# Nanobody design against restriction endonuclease subunit S

Target, bacterial restriction endonuclease subunit S: MQFNKIKLKDIADINMGQSPSGNSYNNNGRGIPFLQGNKTFGFLYPTIDTWTTEPKKIGKKNSVLMSVRAPVGDLNIANKDICIGRGLCSIEMKNGNNQYLYYLLKNSIKKIKMKSTGTVFESINRKELENIEILDFDKSQQKKISKVLFDIDKKIELNIQTNDNLLYNVA

Starting nanobody, numbered sequentially along the chain: QVQLQESGGGLVQAGGSLRLSCAASGSIISASTITWYRQAPGKQREWVATMTKSGNMIYASSVEGRFTLSRDNAKNTVYLQMNSLKPEDTAVYYCNLVRGKKDYWGQGTQVTVSS

Co-folded model of the target and the binder:
Amino acid sequence: MQFNKIKLKDIADINMGQSPSGNSYNNNGRGIPFLQGNKTFGFLYPTIDTWTTEPKKIGKKNSVLMSVRAPVGDLNIANKDICIGRGLCSIEMKNGNNQYLYYLLKNSIKKIKMKSTGTVFESINRKELENIEILDFDKSQQKKISKVLFDIDKKIELNIQTNDNLLYNVA
Amino acid sequence: QVQLQESGGGLVQAGGSLRLSCAASGSIISASTITWYRQAPGKQREWVATMTKSGNMIYASSVEGRFTLSRDNAKNTVYLQMNSLKPEDTAVYYCNLVRGKKDYWGQGTQVTVSS
């Protein structure tokens, strides 16, 4: 298994979020979906409870969403175009394999947290994100890894949605 | 009373172009947020593009690079220039105007893109 030690900016494009004016928010579906931070992240995909009529920054459908303010490093996948606020960024692989990017980041952030002597990222800026060191595999290995993991996680996501419909979640 | 009138729809071959217009009366369009939506038969309404009252122009990923918003304040009109049209762009296109907590809708204009 071959891999390279590289920086995130070498393989991905990072789009830092920017919050719309607070008076543009609504719960009525007016405008486009909006996420300020990781509050409504799910297992793979966020749920939307807020919309904005004044979008500023868009996390494109299928991009990886990452929280950049406490807590830093929570990940989800945009299941539609979503306006992203100041607590998030969206990240896209230059080669388009965002499924691999998701698992790469999940592993890289986990390793950084395990190495720290109790240091917690309270926030992370664009330059710090760009310079995250990652282990990157060749393209054929990327596809094998992402397909297996994503197929498993899609089954878990489907089961979660089914269980939610059976009213096991008490308010 | 605010009223919106869309125009410029029609039949066009794939790869072609159309320009949609959203003309407003009863409100100054440059002081409002204007959003284009589209709805294909049997599908939910889909966001296409927004010109915010602050002047930002934001596009859905499905149309970015192909569609362009512009405004003519003298005619109180917002335009959606649609280039490189694809069959999946076929829909009724609606203009929405937001001012304060109220929003207003036009009647829609049909765009049909043949292969």

All structures were computed rather than measured, as was each mutation's effect on binding.

## 1. Asn56 to Lys

The first design tried Asn56 to Lys in the binder's CDR2, and predicted binding rose. The asparagine had only grazed target Lys56, whereas the longer lysine donated a hydrogen bond to that residue's backbone.

The extra reach may explain the gain, although binder Thr50 lost its packing on target Pro55 and binder Glu64 lost its salt bridge to target Lys60. This design became the baseline, the best so far and the one on which further mutations were made.

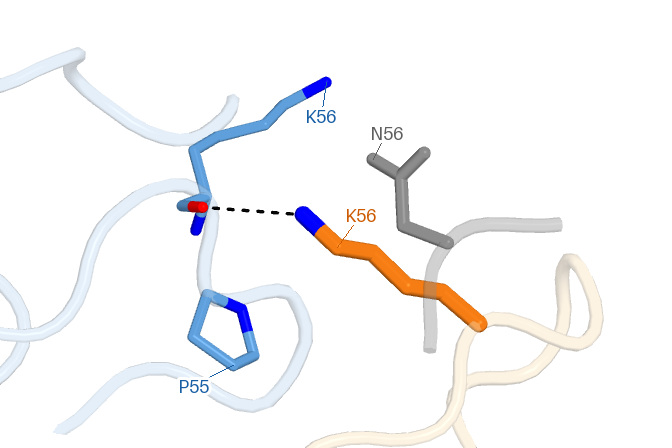
Asn56 to Lys near target Pro55 and Lys56, with the old side chain gray, the new one orange and target residues blue. The close-ups each come from a single predicted structure, whose polar contacts are dashed; a bond that most other predictions lack is treated as absent in the text.

## 2. Lys53 to Thr

With Lys53 to Thr present in CDR2, the binder's hold was predicted to loosen. Lysine had rested against target Glu54, while threonine hydrogen-bonded to it through both backbone and side chain.

The added bonds did not explain the decline. In general, a polar group gives up bonds to water when it meets a partner, so a new hydrogen bond need not be a net gain. The baseline kept Lys53.

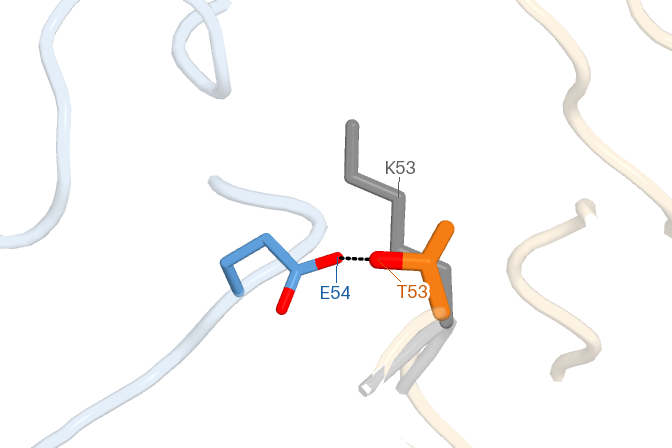
Lys53 to Thr beside target Glu54.

## 3. Lys53 to Thr and Ile58 to Phe

For Lys53 to Thr together with Ile58 to Phe, both in CDR2, predicted affinity went up. Threonine again made two hydrogen bonds to target Glu54. The binder's isoleucine had covered target Pro55 and Ile58, and phenylalanine extended that packing to target Lys56. Meanwhile, binder Lys56 lost its hydrogen bond.

Because the threonine alone had been unfavorable, the gain pointed to phenylalanine, whose broad ring probably fitted this largely nonpolar surface better. Both mutations entered the baseline.

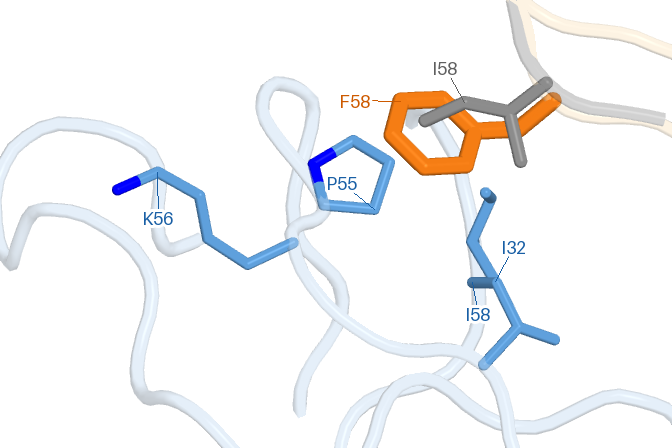
Ile58 to Phe among target Ile32, Pro55, Lys56 and Ile58.

## 4. Ser54 to Lys

Ser54 to Lys was tried in CDR2, and modelled binding held about steady. Neither residue made a lasting contact with the target, so the added charge presumably faced solvent. The baseline was unchanged.

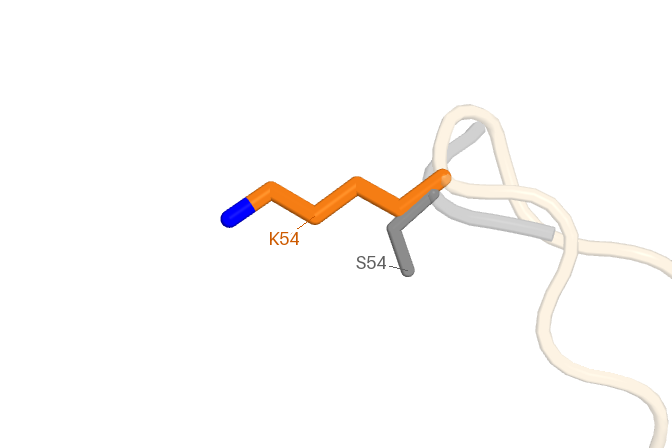
Ser54 to Lys, with no target residue near enough to be drawn.

## 5. Thr33 to Met and Asn96 to Lys

When the binder carried Thr33 to Met in CDR1 and Asn96 to Lys in CDR3, its predicted hold loosened greatly. Thr33 had packed against target Thr53 and hydrogen-bonded to that residue's backbone and to target Glu54. Asn96 had just brushed target Arg30.

The mutant could not be placed reliably on the target, so its contacts were unknown. Methionine may have crowded a tight site, or lysine may have been repelled by the arginine, but the effects could not be separated. Both were discarded.

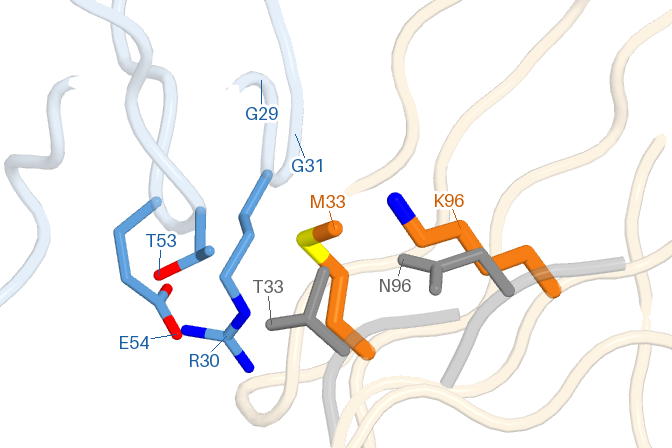
Thr33 to Met and Asn96 to Lys, with target Gly29, Arg30, Gly31, Thr53 and Glu54.

## 6. Thr33 to Ser

The CDR1 mutation Thr33 to Ser registered a rise in computed affinity. Serine kept the hydrogen bond to the backbone of target Thr53, but gave up the packing on that residue and the bond to target Glu54.

The loss of contacts did not account for the improvement. One possibility was that the hydroxyl did the useful work and fitted more easily without threonine's methyl group. Ser33 joined the baseline.

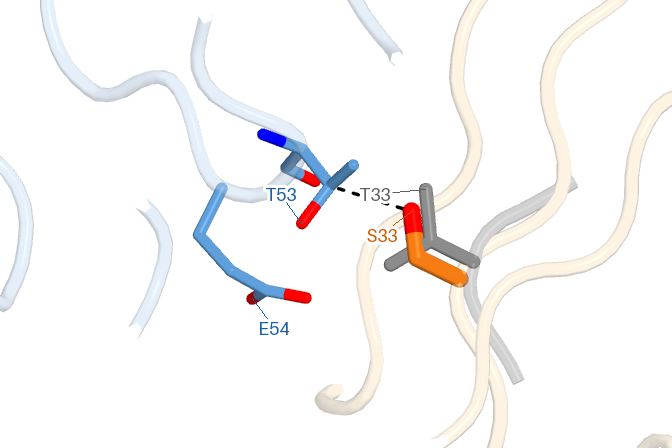
Thr33 to Ser beside target Thr53 and Glu54.

## 7. Asn96 to Ser

This design tried Asn96 to Ser in CDR3, and predicted binding stayed about level. The shorter serine lost asparagine's marginal contact with target Arg30.

Elsewhere, binder Ser33, Tyr37 and Thr50 gained packing on target Thr53, Gly31 and Pro55, respectively. Binder Tyr37 lost its hydrogen bond to the backbone of target Gly29, and binder Val98 came away from target Arg30. These changes seemed to cancel, and the baseline kept Asn96.

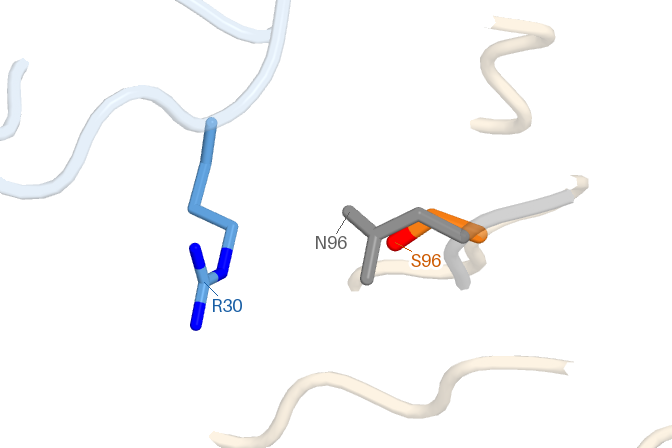
Asn96 to Ser near target Arg30.

## 8. Thr35 to Tyr and Thr52 to Ala

With Thr35 to Tyr in CDR1 and Thr52 to Ala in CDR2, the binder's grip was expected to weaken. Thr35 had scarcely reached target Gly31, whereas tyrosine packed against target Gly31 and Thr53 and hydrogen-bonded to the latter's backbone. Alanine lost the packing that binder Thr52 had made on target Glu54.

The binder also shifted, breaking the bond from its Tyr37 to target Gly29 and lifting its Val98 and Trp105 off target Arg30. The bulky tyrosine may have acted as a wedge, though neither mutation was tested alone. Neither was kept.

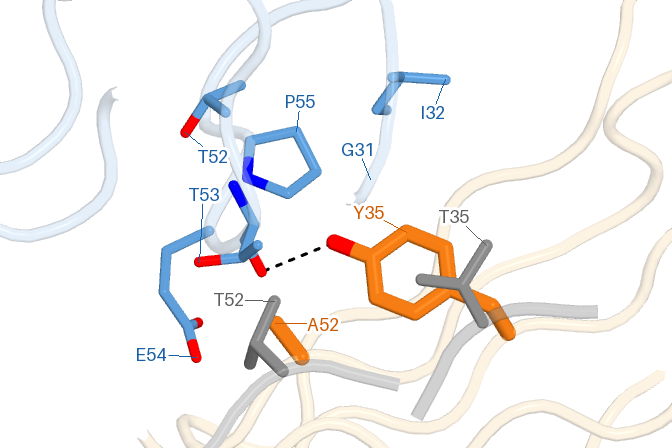
Thr35 to Tyr and Thr52 to Ala, with target residues including Gly31, Thr53 and Glu54.

## 9. Asp103 to Glu

For Asp103 to Glu in CDR3, predicted affinity went down. Aspartate had both packed against target Arg30 and formed a salt bridge with it, while glutamate kept only the packing. Binder Val98 and Ser61 also lost their packing on target Arg30 and Lys60, respectively.

The charge was the same, so the extra methylene probably put the carboxylate out of position for the arginine. Asp103 stayed in the baseline.

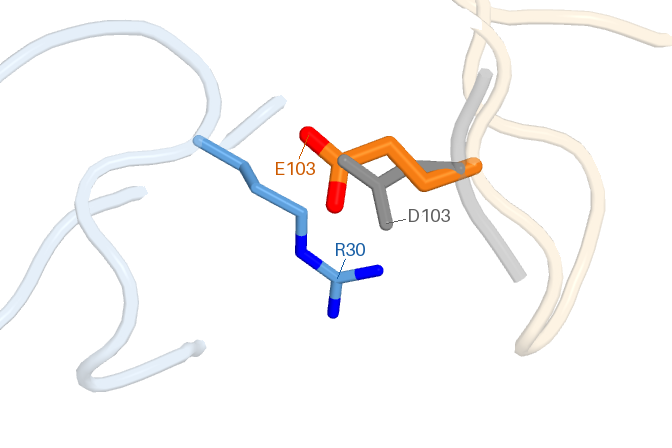
Asp103 to Glu beside target Arg30.

## 10. Ser32 to Tyr and Thr53 to Lys

Once Ser32 to Tyr in CDR1 and Thr53 to Lys in CDR2 were present, the modelled hold slackened sharply. Neither serine nor tyrosine at position 32 steadily touched the target. Lysine kept threonine's backbone bond and packing with target Glu54 but lost the side-chain bond.

Binder Ser33 and Lys101 gained hydrogen bonds to target Glu54 and Arg30, respectively, while binder Tyr37 lost its bond to target Gly29 and binder Trp105 left target Arg30. Since lysine had outperformed threonine in design 2, an indirect effect of the tyrosine was plausible but unproven. The baseline stood.

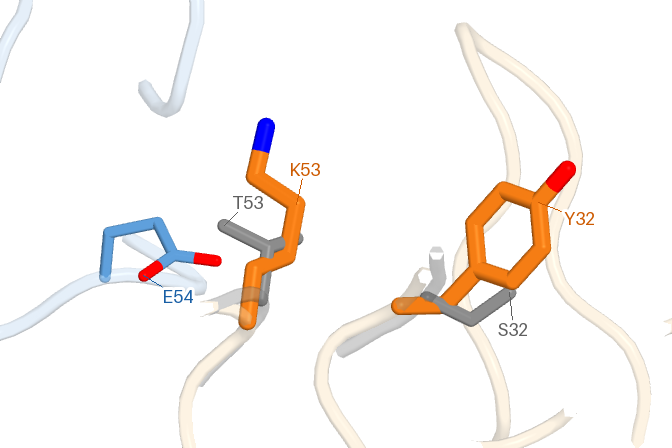
Ser32 to Tyr and Thr53 to Lys, with target Glu54.

## 11. Thr53 to Arg

Thr53 to Arg was tried in CDR2, and computed binding hardly moved. Arginine preserved the backbone bond and packing with target Glu54, but not threonine's side-chain bond. Attraction to the glutamate may have compensated, although no salt bridge appeared. The baseline retained threonine.

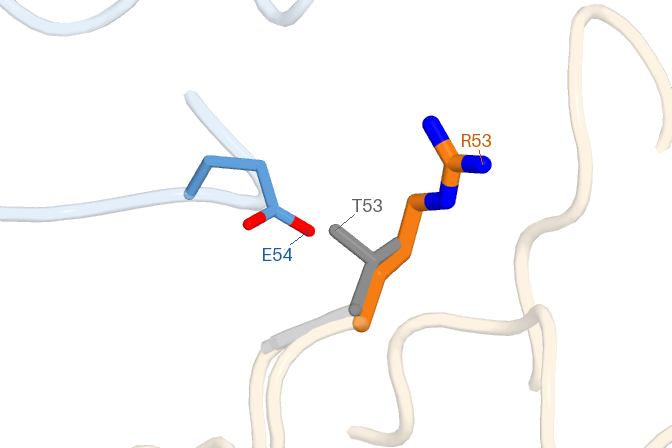
Thr53 to Arg beside target Glu54.

## 12. Thr50 to Asp

With Thr50 to Asp in CDR2, the binder's hold was predicted to stay much the same. Threonine had lightly touched target Thr53 and Pro55, and aspartate lay against target Ile32 instead. Binder Ser33 moved its hydrogen bond from the backbone to the side chain of target Thr53, and binder Trp47 gained one to the backbone of target Asp81.

The cost of placing a charge beside a nonpolar residue may have offset the new contacts. The mutation was not carried forward.

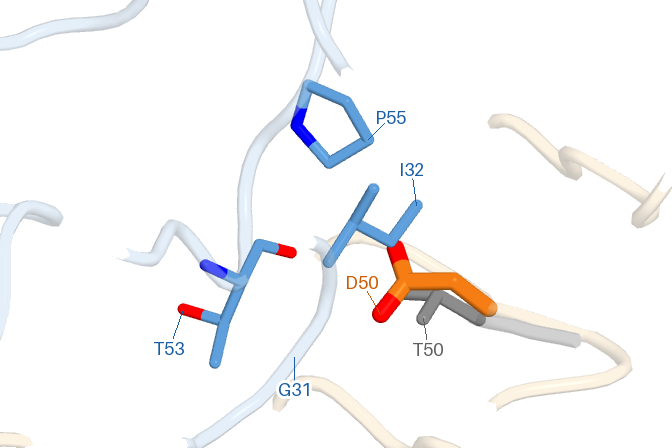
Thr50 to Asp among target Gly31, Ile32, Thr53 and Pro55.

## 13. Thr52 to Ser and Thr53 to Asn

The CDR2 pair Thr52 to Ser and Thr53 to Asn registered a drop in predicted affinity. Asparagine made the same kinds of contact with target Glu54 as the threonine it replaced. Serine only skimmed target Thr53 and Glu54, whereas binder Thr52 had packed against the glutamate.

The missing methyl group at position 52 was thus a plausible cause, though it was not isolated. Both threonines remained.

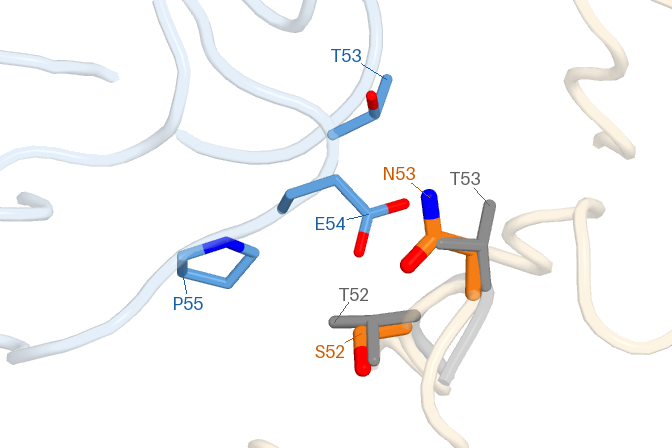
Thr52 to Ser and Thr53 to Asn near target Thr53, Glu54 and Pro55.

## 14. Phe58 to Leu

This design tried Phe58 to Leu in CDR2, and predicted binding fell steeply. Leucine still lay against target Pro55 and Ile58 but no longer reached target Lys56. Binder Lys56 regained its hydrogen bond to the target backbone without rescuing the design.

As design 3 had suggested, this patch seemed to need the breadth of a ring as well as nonpolar character. Phe58 was retained.

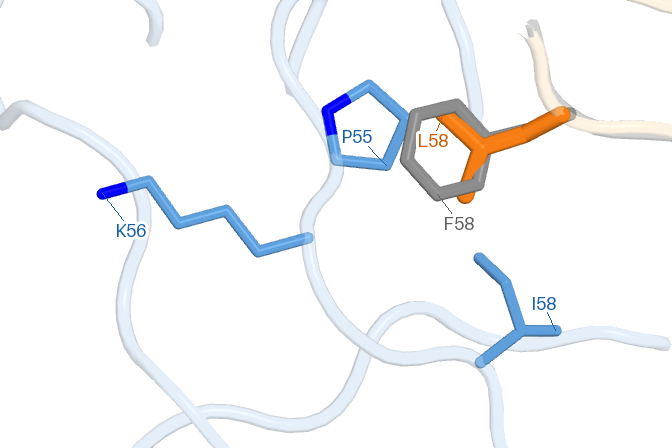
Phe58 to Leu with target Pro55, Lys56 and Ile58.

## 15. Thr52 to Asp and Phe58 to Ile

With Thr52 to Asp and Phe58 to Ile in CDR2, the hold was predicted to become far weaker. Aspartate kept the packing on target Glu54 and added a salt bridge to target Lys56, while isoleucine covered only target Pro55 and Ile58.

Binder Thr50 gained packing on target Pro55, but binder Thr53 lost its backbone bond and packing with target Glu54, and binder Tyr37 lost its bond to target Gly29. Removing the ring probably contributed, as in design 14, while the aspartate's own effect remained unknown. Neither mutation was kept.

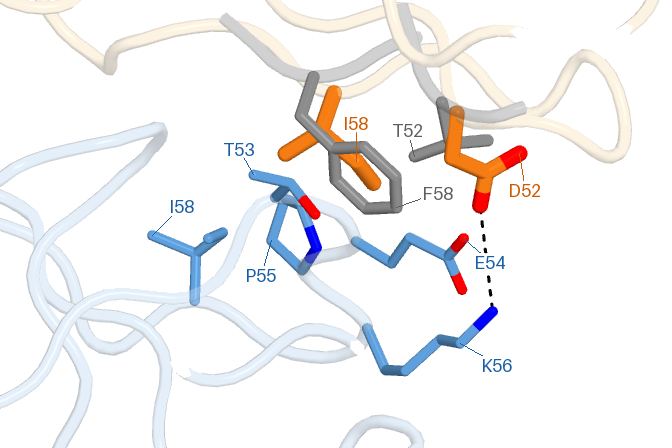
Thr52 to Asp and Phe58 to Ile with target Thr53, Glu54, Pro55, Lys56 and Ile58.

## The resulting binder and what the predictions favored

Design 6 was the best overall, carrying Thr33 to Ser, Lys53 to Thr, Asn56 to Lys and Ile58 to Phe. Its interface was modelled with confidence, and its predicted binding was far better than that of the starting nanobody.

Final sequence: QVQLQESGGGLVQAGGSLRLSCAASGSIISASSITWYRQAPGKQREWVATMTTSGKMFYASSVEGRFTLSRDNAKNTVYLQMNSLKPEDTAVYYCNLVRGKKDYWGQGTQVTVSS

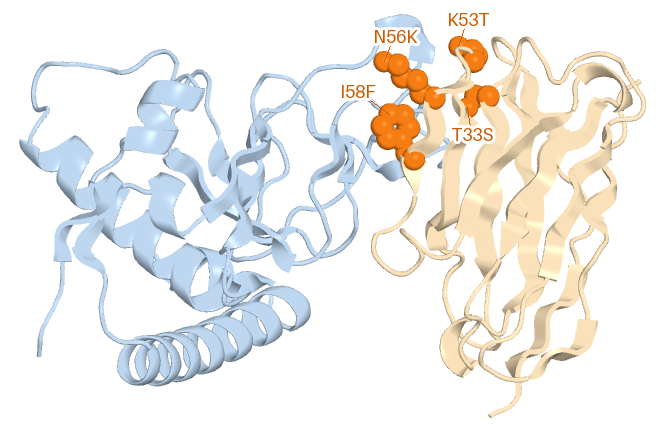
The final complex, with the target pale blue, the binder pale orange and the side chains that differ from the start as orange spheres.

The predicted interface rested partly on framework residues that were never varied. Binder Tyr37 hydrogen-bonded to the backbone of target Gly29 and Gly31, binder Trp47 covered target Ile32, Ile58 and Asp81, and binder Ser61 engaged target Lys60 and Asp81. Binder Trp105, along with Val98 of CDR3, lay against target Arg30.

Among the binder positions that were varied, the predictions favored an aromatic ring at 58, spanning target Pro55, Lys56 and Ile58. They also favored a small hydroxyl side chain at 33 for the backbone of target Thr53, and the short aspartate at 103 for target Arg30. Threonine appeared safest at 52, although it was only replaced in paired mutations. Lysine at 56 helped when introduced but made no steady contact in the final complex, and position 53 showed no clear preference.

The predictions argued against leucine or isoleucine at 58 and against lengthening the acid at 103. Larger residues at 32, 33, 35 and 96 also fared poorly, though only tested in pairs, and new contacts were no assurance of better predicted binding when established ones were lost.